Scientist: How does a small helical protein cover a strip of leucines, isoleucines and valines while accommodating the charged side chains beside it? That is the problem posed by YybR, a putative HTH-type transcriptional regulator from Actinomycetes.

The target sequence is: MLVLAALTESDYRFNALRRRVDGVSERMLAQTLQTLERDGLIVRTVLETIPPKVEYSLTPLGREVGSRLTDLIELIEGSMPAVLEARAEHDAR

The starting 86-residue minibinder is: SSEEEAARDLRRVGSLGRELVEKVMEQFSSPGGGEFADRVLEVLDKLEETVDRLLARRVAPRVMRKIKALVRALKFIVEELKRRRQ

A model of the two together, with the target as the first chain:
């Protein structure tokens, strides 16, 4: 699960996002969010300062990048095995 | 043979798709992190080249044209992100 794909579902606080994106460490996620923010793909919003509450959401550009990446990956993963299998079956005749 | 080349290119499309996912994850985990656009564009360029070879051979052209359109749309967006950082 890509971080951008998770954020197309809803806004997330850090720990909720970490639970949603299996297999990502806290350090990796923090670095990812910093990079996405620097590149203008997400917005980091401070909801409260005491105790600190921070929420992450997509910018319009981040939503477009996230949806295009998801569409591309799903198309490749959904079609390449079937294309390869069909050609192998044809060649085996 | 040309059939073997097409099969290799089809498998390469799959591996480049997996590499795209990995590069997106690696780019975000790298301490320097600043060249997200370049790492993604490198994979997208290789993917487009491989798809173009498959299209020239008319291998799975409907699927390959859809993949190419998505690749080109992503390249345009990522290049725009790169320009904004200058």
């Amino acid at each position: 699960m890509l971080v951008l794909a998770a954020l197309t579902e809803s806004d997330y606080r850090f720990n909720a996002l970490r639970r949603r994106v299996d297999g990502v460490s806290e350090r990796m996620l923090a670095q990812t969010l910093q990079t996405l923010e620097r590149d203008g793909l997400i917005v980091r919003t401070v909801l409260e300062t005491i105790p600190p509450k921070v929420e992450y959401s997509l910018t319009p550009l981040g939503r477009e990048v996230g949806s295009r990446l998801t569409d591309l990956i799903e198309l490749i993963e959904g079609s390449m095995p079937a294309v390869l299998e069909a050609r192998a079956e044809h060649d085996a005749r | 043979s040309s059939e073997e080349e097409a099969a290799r290119d089809l498998r390469r499309v799959g591996s480049l798709g997996r590499e795209l996912v990995e590069k997106v994850m690696e780019q975000f985990s790298s301490p320097g992190g600043g060249e997200f656009a370049d790492r993604v564009l490198e994979v997208l360029d290789k993917l487009e080249e491989t798809v173009d070879r498959l299209l020239a051979r008319r291998v799975a052209p409907r699927v390959m044209r859809k993949i190419k359109a998505l690749v080109r749309a992503l390249k345009f967006i990522v290049e725009e992100l790169k320009r904004r950082r200058q």

Colleague: Every structure and binding effect here is predicted, and none is measured. Each mutant carries swaps in the binder and is compared with the parent, the best design so far.

Scientist: Characterise the effect of p.Ala73Ser. In helix 3, the alanine rests against target Arg68.

Colleague: Favourable: predicted binding improves, and this becomes the parent. Serine hydrogen-bonds to Arg68, so its small hydroxyl may suit this charged neighbour better than a methyl group does.

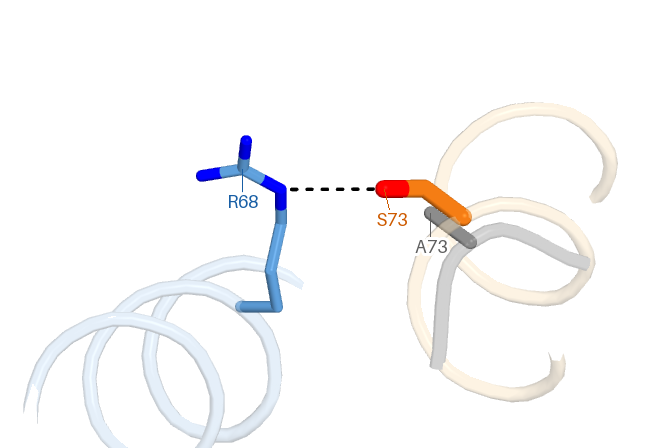
The swap p.Ala73Ser, with the old side chain gray, the new one orange and target Arg68 blue. These views use one predicted model apiece and draw its polar contacts as dashes; a bond that most other predictions lack is treated as absent in the text.

Scientist: Does p.Lys66Ala leave binding unchanged? This helix 3 lysine only grazes target Leu75.

Colleague: No, predicted binding goes down. Alanine also grazes Leu75, while binder Ser29 loses contact with target Met28. The local contacts don't explain the drop.

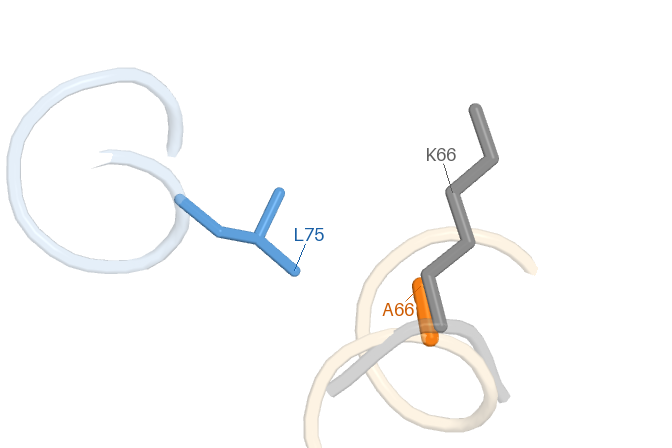
The swap p.Lys66Ala beside target Leu75.

Scientist: In helix 1, Arg11 touches target Leu84, and Val13 meets target Ile76 and Met80. Should I worry that p.Arg11Lys/p.Val13Phe might wreck binding?

Colleague: Yes, binding is predicted to worsen greatly, with no reliable bound arrangement. Phenylalanine may be too bulky for valine's space, though neither swap is tested alone.

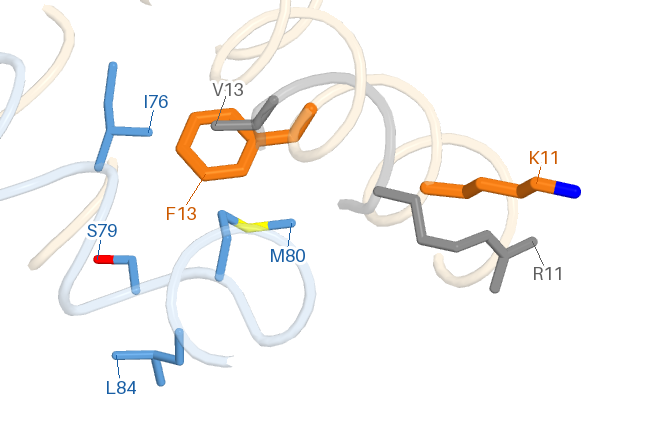
The swaps p.Arg11Lys/p.Val13Phe with target Ile76, Ser79, Met80 and Leu84.

Scientist: Give a verdict on p.Leu20Asp/p.Arg85Gln: tighter, looser or the same? Leu20 in helix 1 contacts target Leu69. Arg85 in helix 3 forms a salt bridge with target Asp39, near target Arg38.

Colleague: Much looser, by prediction, and the binder cannot be placed with confidence. Putting a charge against leucine and removing a salt bridge could each be costly.

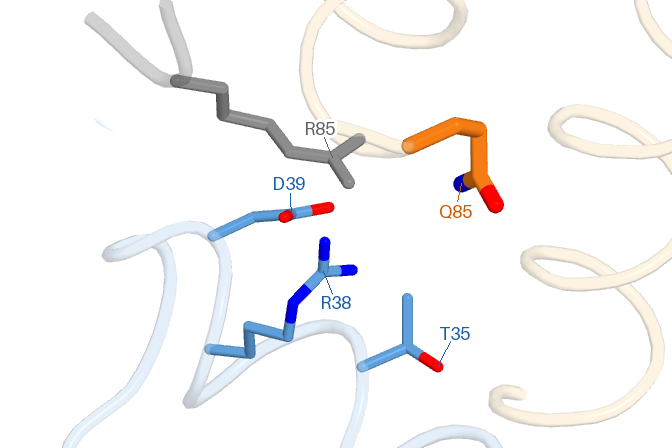
The swap p.Arg85Gln, laid onto the parent's pose, with target Thr35, Arg38 and Asp39.

Scientist: Help me understand how p.Val13Met/p.Ile77Lys affects recognition. Val13 sits against target Ile76 and Met80, and Ile77 in helix 3 against target Glu64 and Val65.

Colleague: Modelled recognition suffers badly, leaving no trustworthy complex. Methionine may crowd its site, or lysine's charge may sit poorly by Val65 despite the nearby glutamate.

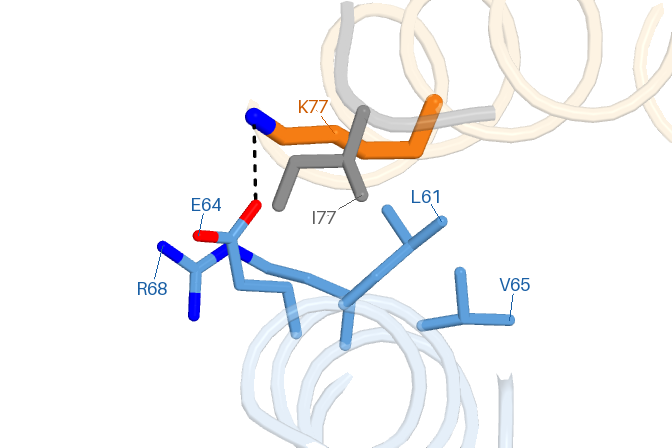
The swap p.Ile77Lys with target Leu61, Glu64, Val65 and Arg68.

Scientist: Characterise p.Lys66Arg/p.Leu70Arg. Lys66 skims target Leu75, while Leu70, also in helix 3, contacts target Asp71 and Leu72.

Colleague: Neutral: predicted binding is essentially unaltered, so the parent stays. Both arginines lie against Leu75, and Arg70 keeps Leu72. Their long hydrocarbon stems probably substitute for leucine's packing.

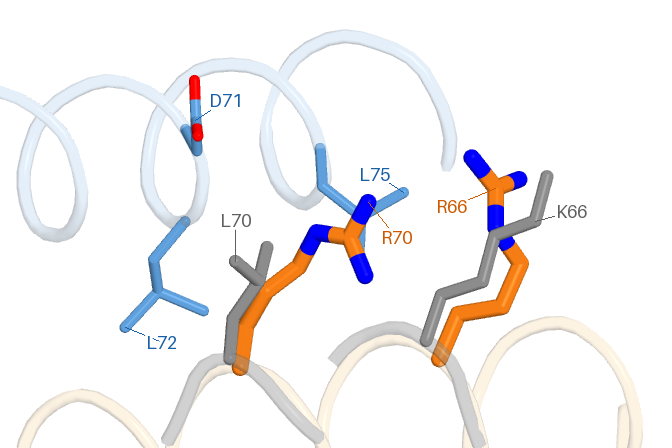
The swaps p.Lys66Arg/p.Leu70Arg with target Asp71, Leu72 and Leu75.

Scientist: Is binding unchanged by p.Glu3Ala/p.Leu74Phe? Glu3 in helix 1 is near the like charge of target Asp91. Leu74 in helix 3 touches target Arg68 and Leu69.

Colleague: No, computed binding falls sharply. Ala3 makes a backbone hydrogen bond to target Arg87, Phe74 keeps only Leu69, and contacts shift around binder Phe28. The ring may disturb the binder's seating, but its effect isn't isolated.

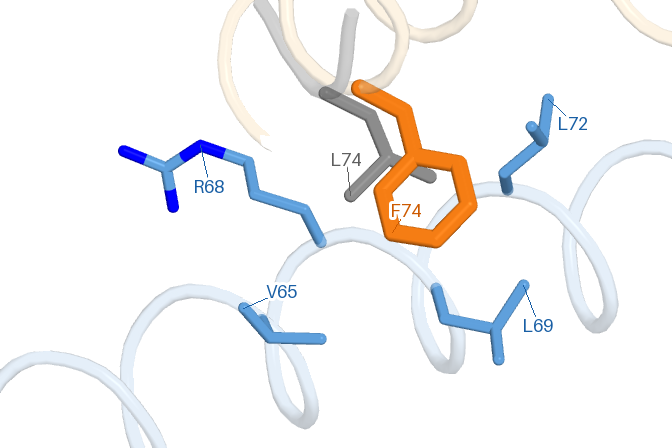
The swap p.Leu74Phe with target Val65, Arg68, Leu69 and Leu72.

Scientist: Binder Val21, in helix 1, touches target Ile73. I'm worried about p.Val21Ile. Should I be?

Colleague: Yes, binding is expected to worsen. Isoleucine keeps Ile73 and reaches target Leu2, while binder Phe36 gains target Leu4. Added contacts don't explain a loss, though the extra bulk might strain the fit.

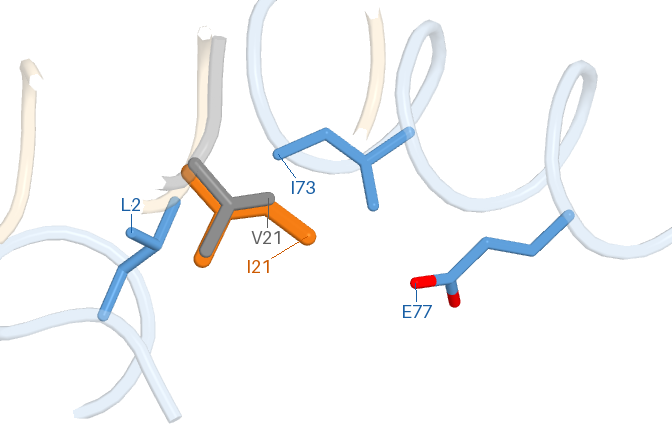
The swap p.Val21Ile with target Leu2, Ile73 and Glu77.

Scientist: Your verdict on p.Ser29Arg/p.Val63Ala? Ser29 in helix 1 meets target Met28, and Val63 in helix 3 meets target Ser79.

Colleague: Far looser in the prediction, without a convincing bound position. Arginine could crowd one end of the interface, or alanine could leave a gap at the other.

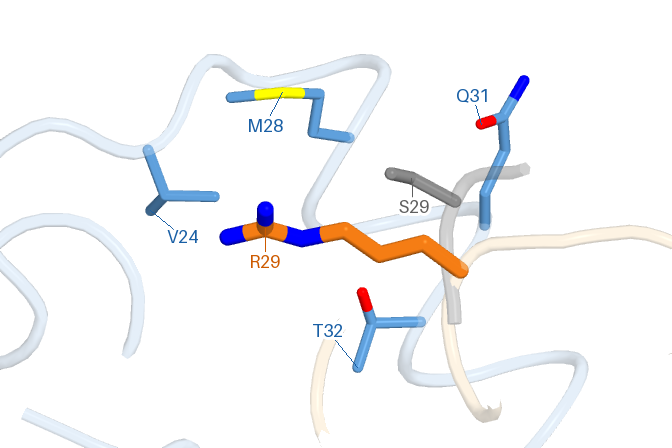
The swap p.Ser29Arg with target Val24, Met28, Gln31 and Thr32.

Scientist: I wonder how recognition responds to p.Val21Ala, which trims the valine against target Ile73.

Colleague: Predicted recognition looks essentially the same, and the parent stays. Alanine only brushes target Leu2 and Ile73, while binder Leu20 gains target Leu72. This position seems to tolerate shrinking better than growing.

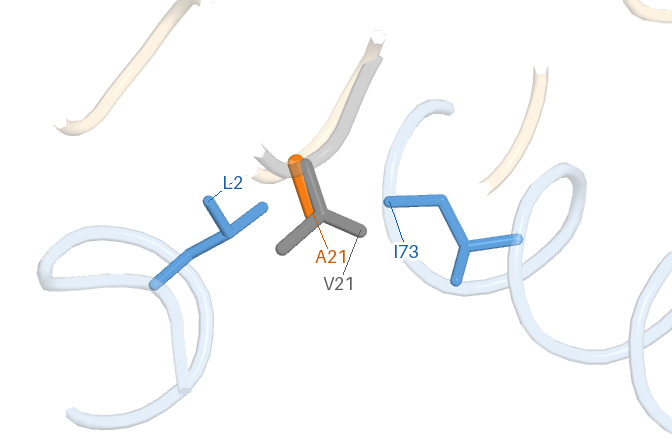
The swap p.Val21Ala with target Leu2 and Ile73.

Scientist: Characterise p.Ala7Glu/p.Met25Asn, both in helix 1. Ala7 hardly reaches target Leu84 and Arg87, and Met25 lies against target Leu2 and Val24.

Colleague: Favourable: computed binding improves, and both swaps enter the parent. Glu7 stays in marginal contact. Asn25 keeps Leu2, hydrogen-bonds to the backbone of target Met1 and Val3, and makes a backbone hydrogen bond to target Thr32. Binder Glu26 also bonds to target Thr35. These polar contacts may help, but neither swap can take sole credit.

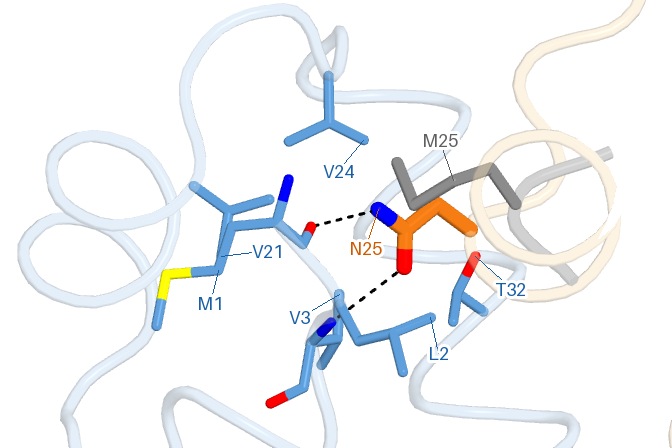
The swap p.Met25Asn with target Met1, Leu2, Val3, Val24 and Thr32.

Scientist: Does p.Val63Arg, replacing the valine against target Ser79, leave binding unchanged?

Colleague: No, modelled binding goes down. Arginine keeps Ser79, but binder Ala60 and Met64 lose target Val83 and Met80, respectively, and binder Glu26 loses its hydrogen bond. The long, charged side chain may displace its neighbours.

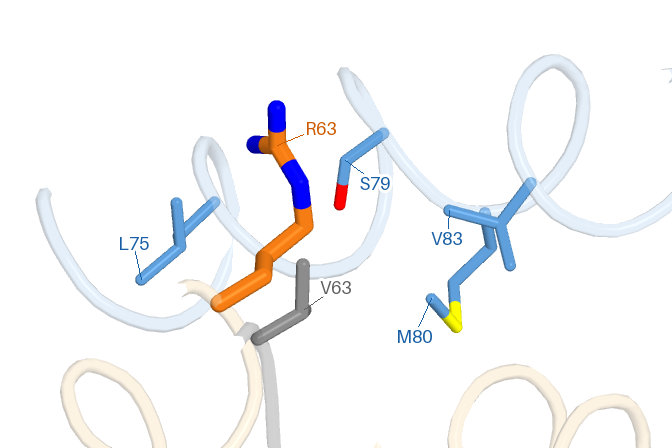
The swap p.Val63Arg with target Leu75, Ser79, Met80 and Val83.

Scientist: Gln27 in helix 1 hydrogen-bonds to the backbone of target Gly23. Might p.Gln27Phe wreck binding?

Colleague: No, it is predicted to enhance it, and it joins the parent. The ring scarcely reaches target Thr35, but binder Phe28 gains target Leu4 and Leu36, and binder Glu7 settles against target Leu84. Binder Asn25 loses its bonds to target Met1 and Val3, and binder Leu20 leaves target Leu69. The benefit is probably indirect, through altered seating.

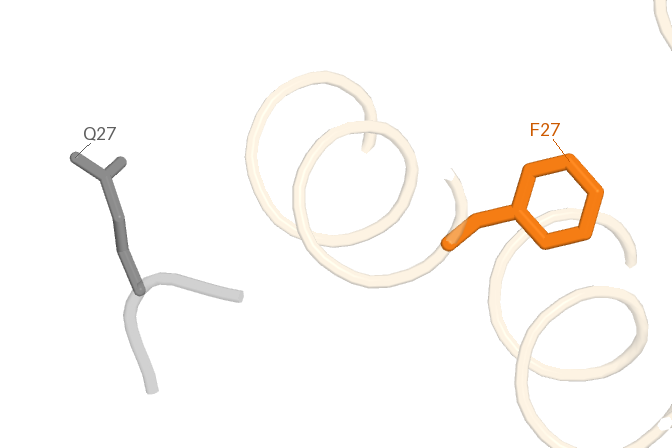
The swap p.Gln27Phe, with the old binder laid onto the new pose and no target residue near enough to draw.

Scientist: Tighter, looser or the same for p.Phe28His? This helix 1 ring touches target Leu4, Leu36 and Leu41.

Colleague: Much looser, as modelled. Histidine keeps Leu36, touches target Thr32 and makes a backbone hydrogen bond to target Thr35, but loses the other leucines. A smaller, polar ring probably fills this greasy cluster poorly.

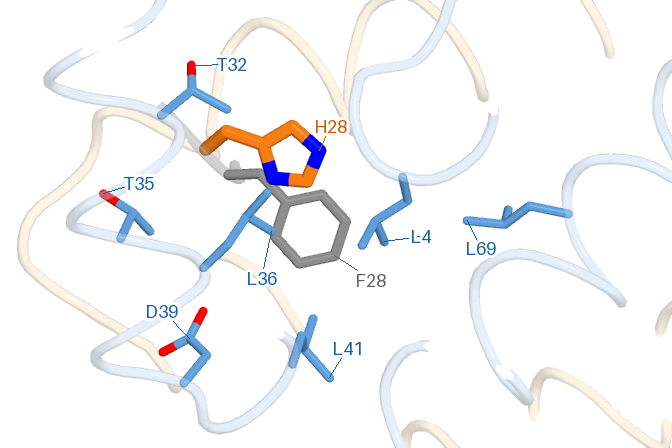
The swap p.Phe28His with target Leu4, Thr32, Thr35, Leu36 and Leu41.

Scientist: How does p.Leu10Phe/p.Asn25Trp affect recognition? Leu10 in helix 1 contacts target Val83 and Leu84, and Asn25 contacts target Leu2.

Colleague: Computed recognition is about the same, so neither is kept. Both rings retain those partners, with Phe10 adding target Met80 and Trp25 adding target Val3, Val21 and Val24. Losses elsewhere, including binder Leu47 against target Ile76, may offset the gains.

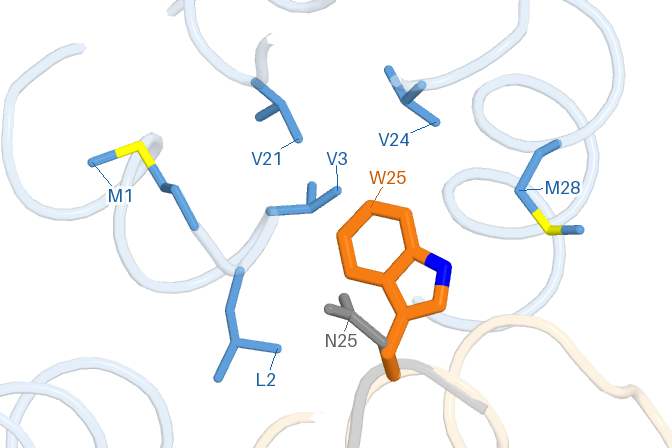
The swap p.Asn25Trp with target Leu2, Val3, Val21 and Val24.

Scientist: Characterise p.Ser29Ala/p.Ser73Gly. Ser29 makes a backbone hydrogen bond to target Gln31, while Ser73 touches and hydrogen-bonds to target Arg68.

Colleague: Neutral: predicted binding hardly moves, and the parent stays. Ala29 preserves the backbone bond, whereas Gly73 only skims Arg68. The serine's hydrogen bond therefore seems dispensable, at least in this pairing.

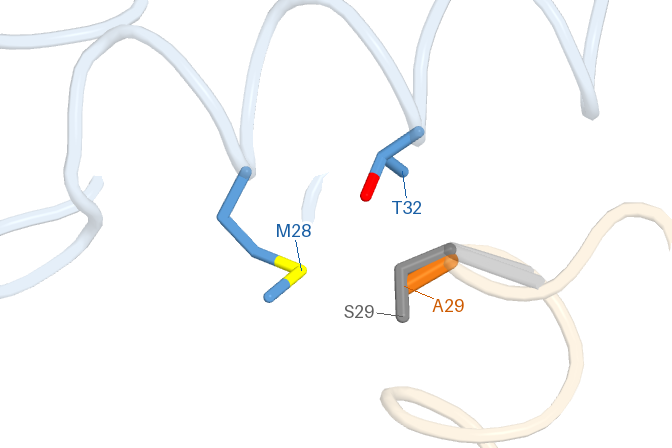
The swap p.Ser29Ala with target Met28 and Thr32.

Scientist: Which design comes out best overall?

Colleague: The one carrying p.Ala7Glu/p.Met25Asn/p.Gln27Phe/p.Ala73Ser. Its predicted binding is far better than the starting design's, and its interface is confidently modelled.

Its sequence is: SSEEEAERDLRRVGSLGRELVEKVNEFFSSPGGGEFADRVLEVLDKLEETVDRLLARRVAPRVMRKIKALVRSLKFIVEELKRRRQ

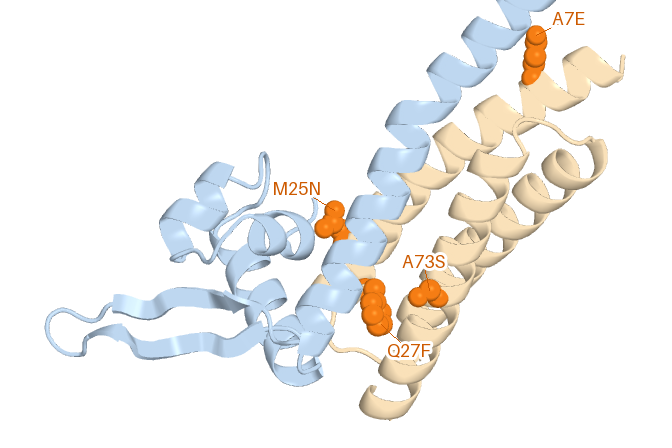
The final complex, with the target pale blue, the binder pale orange and side chains changed from the start as orange spheres.

Scientist: So what does this target want from a binder?

Colleague: The predictions favour a closely fitted hydrophobic face on helices 1 and 3. Binder Phe28 fits target Leu4, Leu36 and Leu41. Binder Leu10, Val13 and Met64 cover the target's stretch from Ile76 to Leu84, binder Ile67, Val71 and Leu74 gather around target Leu72, and binder Ile77 meets target Val65. At the charged edges, binder Glu3, Ser73 and Arg85 pair with target Arg87, Arg68 and Asp39, respectively.

On the binder, they also favour Phe27, Glu7 together with Asn25, valine or alanine at 21, and a long basic residue at 66. They disfavour histidine at 28, arginine at 63 and isoleucine at 21. Bulk at 13, 29 or 74 and charge at 20 or 77 look risky too, though that evidence comes only from paired swaps.